# A nanobody against the ribonuclease P protein component

The target is the ribonuclease P protein component: MSHTFPKSHHLLSSEQFDRVFAARKSRGDNRLVVYTLPNGLGHPRLGLVVSRKVGNAVVRNRWKRLLREAFRLNQHDLPAADIICLPRPKHTPTLESLSESLQALTRRKR

The starting nanobody, numbered sequentially along its chain: QLQLVESGGGLVQPGGSLRLSCEASGFTYRTGLMGWYRQAPGKQRELVAFIIRGIYTDYADSVKGRFTISRDNAKNTVYLQMNSLRPEDTAIYYCAKLGVRGGRPYPGYWGKGTPVTVSS

A model of the two together, with the target as the first chain:
Amino acid sequence: MSHTFPKSHHLLSSEQFDRVFAARKSRGDNRLVVYTLPNGLGHPRLGLVVSRKVGNAVVRNRWKRLLREAFRLNQHDLPAADIICLPRPKHTPTLESLSESLQALTRRKR
Amino acid sequence: QLQLVESGGGLVQPGGSLRLSCEASGFTYRTGLMGWYRQAPGKQRELVAFIIRGIYTDYADSVKGRFTISRDNAKNTVYLQMNSLRPEDTAIYYCAKLGVRGGRPYPGYWGKGTPVTVSS
Repeated sequence: MSHTFPKSHHLLSSEQFDRVFAARKSRGDNRLVVYTLPNGLGHPRLGLVVSRKVGNAVVRNRWKRLLREAFRLNQHDLPAADIICLPRPKHTPTLESLSESLQALTRRKR
Repeated sequence: QLQLVESGGGLVQPGGSLRLSCEASGFTYRTGLMGWYRQAPGKQRELVAFIIRGIYTDYADSVKGRFTISRDNAKNTVYLQMNSLRPEDTAIYYCAKLGVRGGRPYPGYWGKGTPVTVSS
């Protein structure tokens, strides 16, 4: 399976972000808050909101890189939804921990 | 079109409290990312807090533990509860509709502001 992350799999515009936030579907754990909105595209899309409270620019860029990598590697297991991730402060991310959170927090309820 | 109307500012003694309100109207943006900024005399406008629909809130270090942002989605209103006010909190407080650029919140629309003065 391809693990590419093309621009079509990114949330880019404020309108796209607003639609996901307006859907009122969010879940969180100790690492992330995640908002989701089914999109009808047959694949997930990723948006990020990384607050300055998470850390300095180096820390924030590490979060962004790891979240993008976790998304890229797991996208075939994620729902066809627009997914916005917001890191929580005071947590040191790893690829493995973010992959776990991303999958757990996007899983549909029965 | 989005309109933002702030209210609740005024004069208060140190240690006092104020609750700011921001009523948002606009069919496109009523439930999105909202925040409060402030501008003290001679200073740049700074982010105080933001809220996303649901459970996510975030605060500037200078106000954490004293200020609480909340929203009433039925009234399309965002609040800033300001407790334990200090003279350093004196500023014009602005409600803003935020967008996201490069993974960071940024202000897209501003209200007119509501002045808050904290003095003896």

All structures and outcomes here come from computation, and none has been measured experimentally.

## 1. Tyr56Phe

Introducing Tyr56Phe is predicted to lower binding to the target. In the parent sequence, this CDR2 tyrosine rests against target Val33 and Leu86, whereas the phenylalanine candidate cannot be placed reliably. Only the hydroxyl is removed, so it seems to matter, although the contacts do not show why. Tyr56 stays.

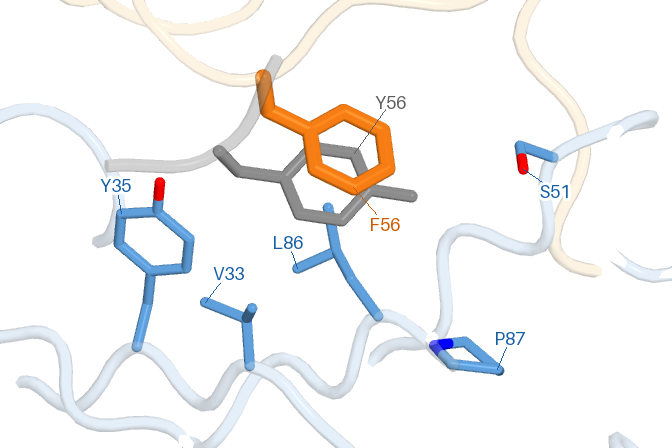
Tyr56Phe, with the old side chain in gray, the new one in orange, and target residues including Val33, Tyr35 and Leu86 in blue. Here and below, any dashes link polar atoms that lie close in one sampled model; only those that persist from model to model count as bonds in the text.

## 2. Gly108Asp

Relative to the parent sequence, Gly108Asp seems to favor complex formation in the model. The CDR3 glycine has no consistent partner, while aspartate hydrogen-bonds to Ser14 in a target helix. A carboxylate is a good acceptor for a serine hydroxyl, which plausibly explains the gain. The edit joins the parent sequence.

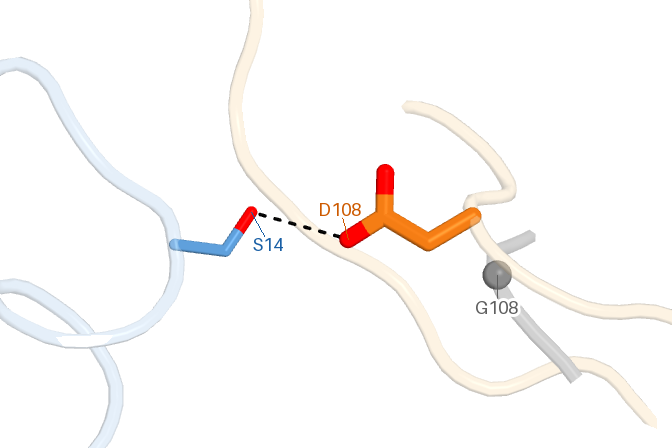
Gly108Asp beside target Ser14.

## 3. Val100Leu

Once Val100Leu is introduced, the predicted interaction weakens sharply. Val100 in CDR3 sits against target Phe17 and Val49, and with leucine no dependable complex emerges. Both side chains are hydrophobic, so the problem is probably shape: leucine reaches farther and branches one carbon later. Valine is retained.

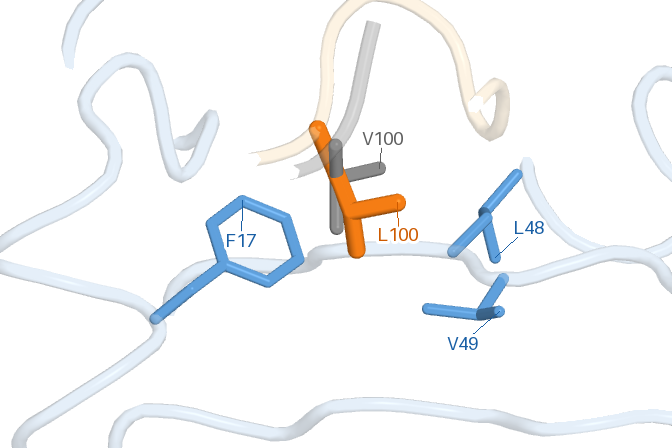
Val100Leu with target Phe17, Leu48 and Val49.

## 4. Ile52Leu

If Ile52Leu is engineered into this binder, the target is expected to find it a looser partner. Either isomer at this CDR2 position touches target Phe21, Tyr35 and Leu86. Among the shifts elsewhere, binder Tyr56 loses target Val33, while binder Thr31 picks up target Ala22 and Arg24. The different branching may reseat the loops, but these exchanges do not clearly explain the loss. The edit is dropped.

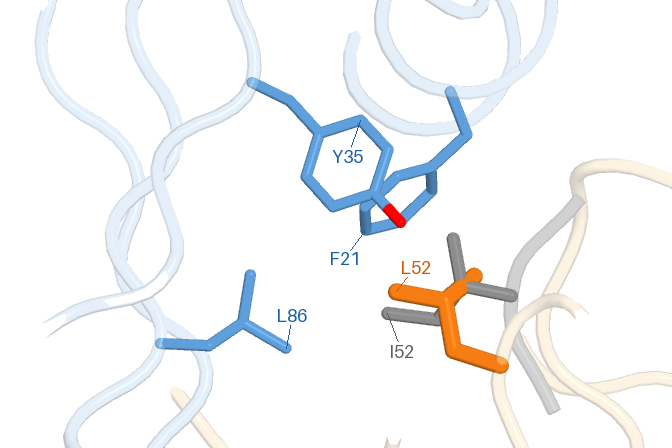
Ile52Leu with target Phe21, Tyr35 and Leu86.

## 5. Thr57Val

The binder is modified through Thr57Val, and its computed affinity holds roughly steady. This CDR2 threonine has no persistent contact. With valine, a backbone hydrogen bond to target Lys53 appears, but binder Ile52 loses target Leu86 and binder Tyr56 loses target Val33. These changes may offset each other, and the parent sequence keeps threonine.

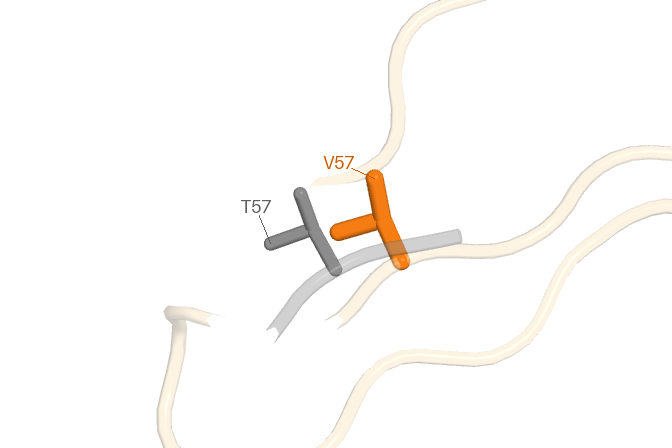
Thr57Val, with no target residue near enough to show.

## 6. Tyr56Arg

The binder is altered by Tyr56Arg, and its predicted grip loosens. In the current parent sequence, the ring lies against target Val33, Tyr35 and Leu86. Arginine gives up that packing and brings a positive charge near target Arg88, while binder Ile52 loses target Tyr35 and Leu86. Taken with the phenylalanine candidate, this suggests a preference for the whole tyrosine, ring and hydroxyl together. Tyr56 remains.

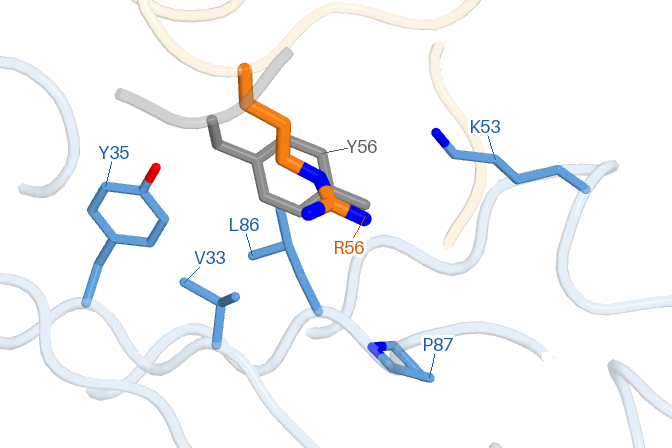
Tyr56Arg among target Val33, Tyr35, Lys53, Leu86 and Pro87.

## 7. Gly99Asp

Introducing Gly99Asp is predicted to lower binding greatly. Gly99 in CDR3 only grazes target Ser14, and the aspartate candidate has no trustworthy placement. A side chain may be hard to accommodate here, or the loop may need backbone angles that glycine adopts most easily. The edit is set aside.

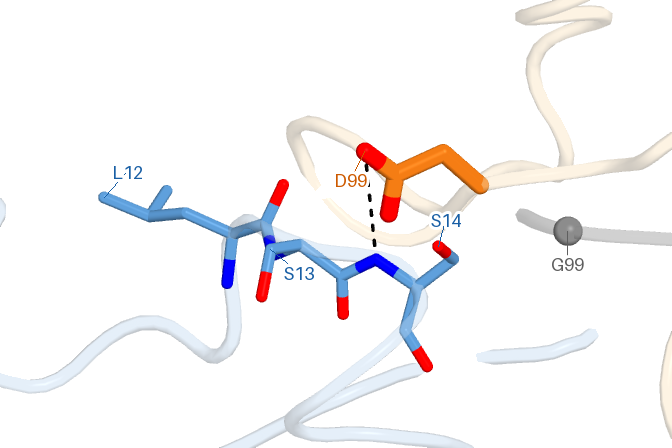
Gly99Asp near target Leu12, Ser13 and Ser14.

## 8. Lys97Asn

Relative to the parent sequence, Lys97Asn seems to strongly disfavor complex formation in the model. Lys97 in CDR3 forms a salt bridge with Asp18 on a target helix. Asparagine is neutral and shorter, and the binder's position becomes uncertain with it. Loss of the ion pair is the likely cause, and lysine stays.

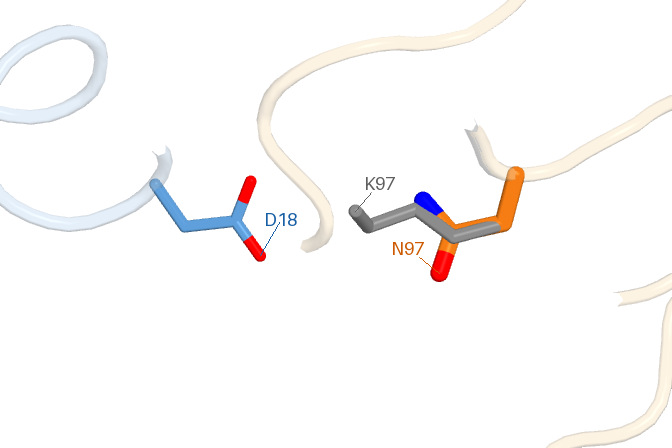
Lys97Asn laid onto the parent sequence's pose, with target Asp18.

## 9. Gly102Tyr

Once Gly102Tyr is introduced, the modelled interaction persists essentially unaltered. Both residues at this CDR3 position make a backbone hydrogen bond to target Lys64. Such a bond needs no particular side chain, which may be why the ring is tolerated without adding anything. Glycine is kept.

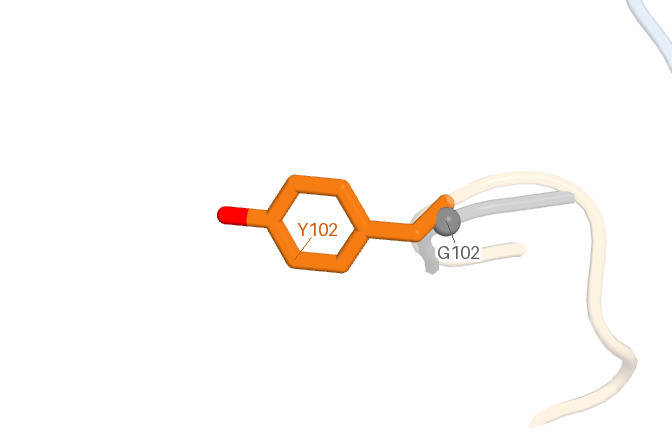
Gly102Tyr, with no target residue within drawing distance.

## 10. Gly103Arg

With Gly103Arg engineered in, the target is expected to find the binder a far looser partner. Gly103 in CDR3 hydrogen-bonds to target Val50, main chain to main chain, and the arginine candidate yields no reliable complex. So close an approach probably leaves little room for a side chain, particularly a cationic one near target Arg60 and Lys64. Gly103 remains.

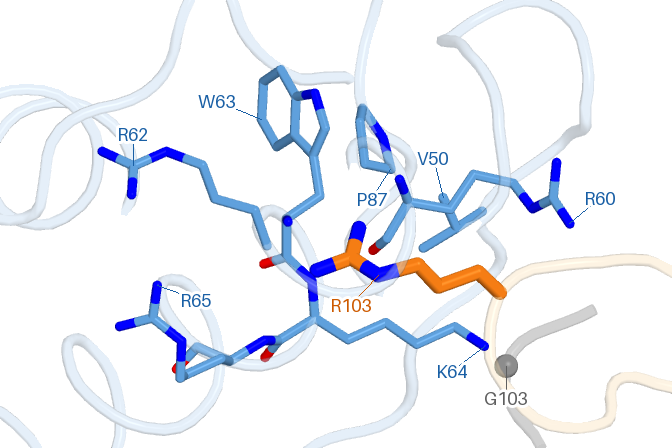
Gly103Arg laid onto the parent sequence's pose, with target residues including Val50, Arg60, Trp63 and Lys64.

## 11. Leu98Trp

The binder is modified through Leu98Trp, and its computed affinity falls steeply. Leu98 in CDR3 merely brushes target Asp18, so direct contacts do not explain why the tryptophan candidate cannot be positioned with confidence. The bulky indole might disturb the conformation of the loop. Leucine is retained.

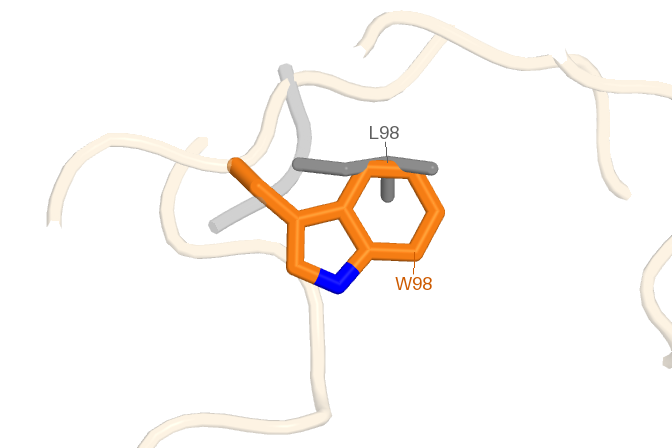
Leu98Trp laid onto the parent sequence's pose, with no target residue close enough to draw.

## 12. Gly99Arg

The binder is altered by Gly99Arg, which loosens its predicted grip. Arginine leans on target Ser14, which glycine scarcely reaches, but binder Asp108 loses its hydrogen bond to that serine and binder Pro105 loses target Val49. Since both charges fare poorly at position 99, aspartate more so, glycine's small size or flexibility is probably what counts. Glycine stays.

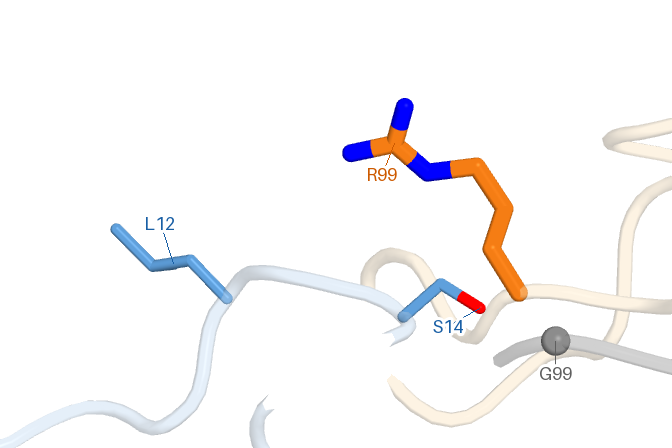
Gly99Arg with target Leu12 and Ser14.

## 13. Ile55Val

Introducing Ile55Val is predicted to leave binding about intact. Both residues make only glancing contact from CDR2 to target Tyr35, so the extra carbon of isoleucine apparently contributes little. The parent sequence is unchanged.

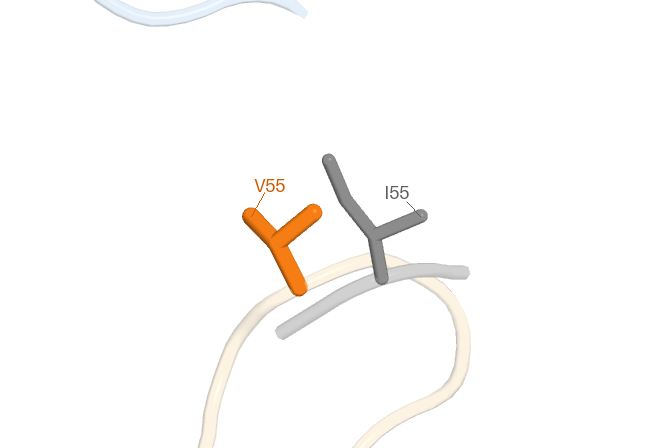
Ile55Val, with no target residue near enough to appear.

## 14. Arg104Glu

Relative to the parent sequence, Arg104Glu seems to strongly favor complex formation in the model. Arg104 in CDR3 holds a positive charge close to target Arg52 and Arg60. Glutamate instead forms salt bridges with target Arg60 and Lys64, one helical turn apart, and nestles against both of them and target Val50. Turning repulsion into attraction appears to easily outweigh the lost contact between binder Val100 and target Val49. This candidate becomes the parent sequence.

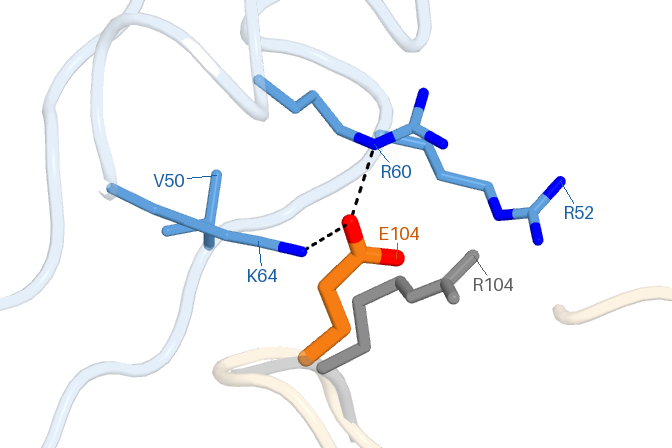
Arg104Glu with target Val50, Arg52, Arg60 and Lys64.

## 15. Asp58Glu

Once Asp58Glu is introduced, the predicted interaction strengthens. Either acid at this CDR2 position hydrogen-bonds to target Ser51 and lies against target Lys53, while the edit costs binder Ile52 its contacts with target Tyr35 and Leu86. The contacts therefore do not explain the gain, though the extra methylene may allow a more relaxed hydrogen bond. The edit is carried forward.

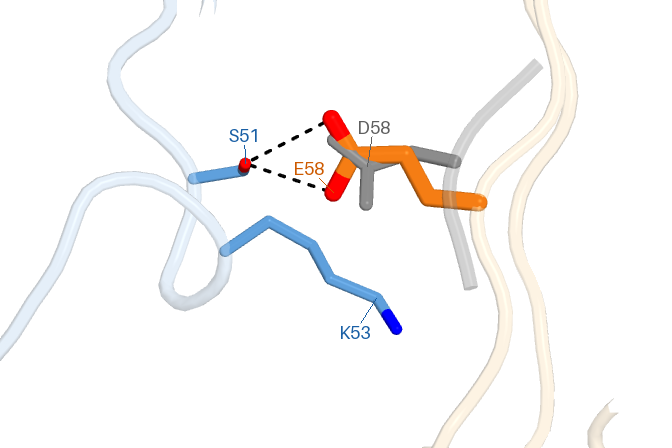
Asp58Glu with target Ser51 and Lys53.

## 16. Arg30Gly

If Arg30Gly is engineered in, the target is expected to find the binder much the same partner. The CDR1 arginine makes no lasting contact, and glycine only skims target Asp18. Binder Tyr29 gains target Arg19 and binder Ile52 regains target Tyr35, with no evident net benefit. The edit is not kept.

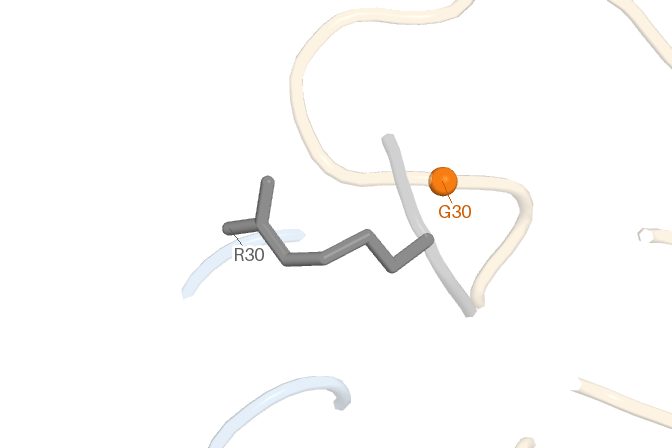
Arg30Gly, with no target residue close enough to include.

## The final design and what the target wants

The best design is candidate 15, which combines Gly108Asp, Arg104Glu and Asp58Glu. Its interface is modelled with confidence, and it is predicted to bind far better than the starting nanobody.

Final sequence: QLQLVESGGGLVQPGGSLRLSCEASGFTYRTGLMGWYRQAPGKQRELVAFIIRGIYTEYADSVKGRFTISRDNAKNTVYLQMNSLRPEDTAIYYCAKLGVRGGEPYPDYWGKGTPVTVSS

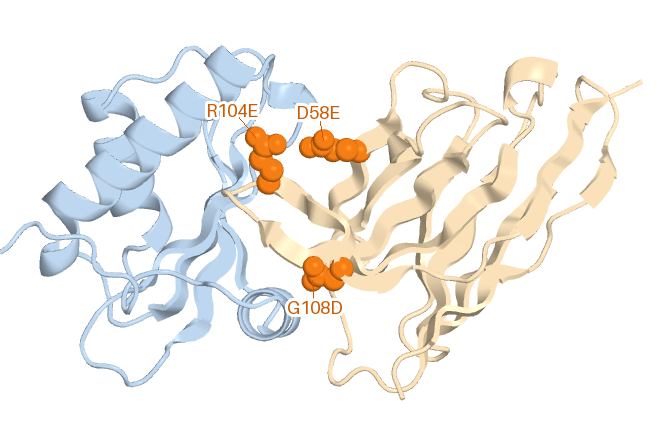
The final complex, with the target in pale blue, the binder in pale orange, and the side chains that differ from the start as orange spheres.

The predictions favor a CDR3 that complements the target's local charges and polar groups. Binder Glu104 meets target Arg60 and Lys64, binder Lys97 pairs with target Asp18, and binder Asp108 hydrogen-bonds to target Ser14. Within that loop, they favor glycine at 99 and 103 and a compact valine at 100 against target Phe17. In CDR2, the preferred residues are isoleucine at 52 against target Phe21, tyrosine at 56 against target Leu86, and glutamate at 58 beside target Ser51 and Lys53.

Binder positions 30, 55, 57 and 102 tolerate the edits tried, without benefit. The predictions argue against positive charge at 56 or 104, removing the charge at 97, adding side chains at 99 or 103, and extra bulk at 98. They also disfavor leucine at 52 or 100 and phenylalanine at 56, so even conservative edits deserve caution where the binder meets the target's hydrophobic surface.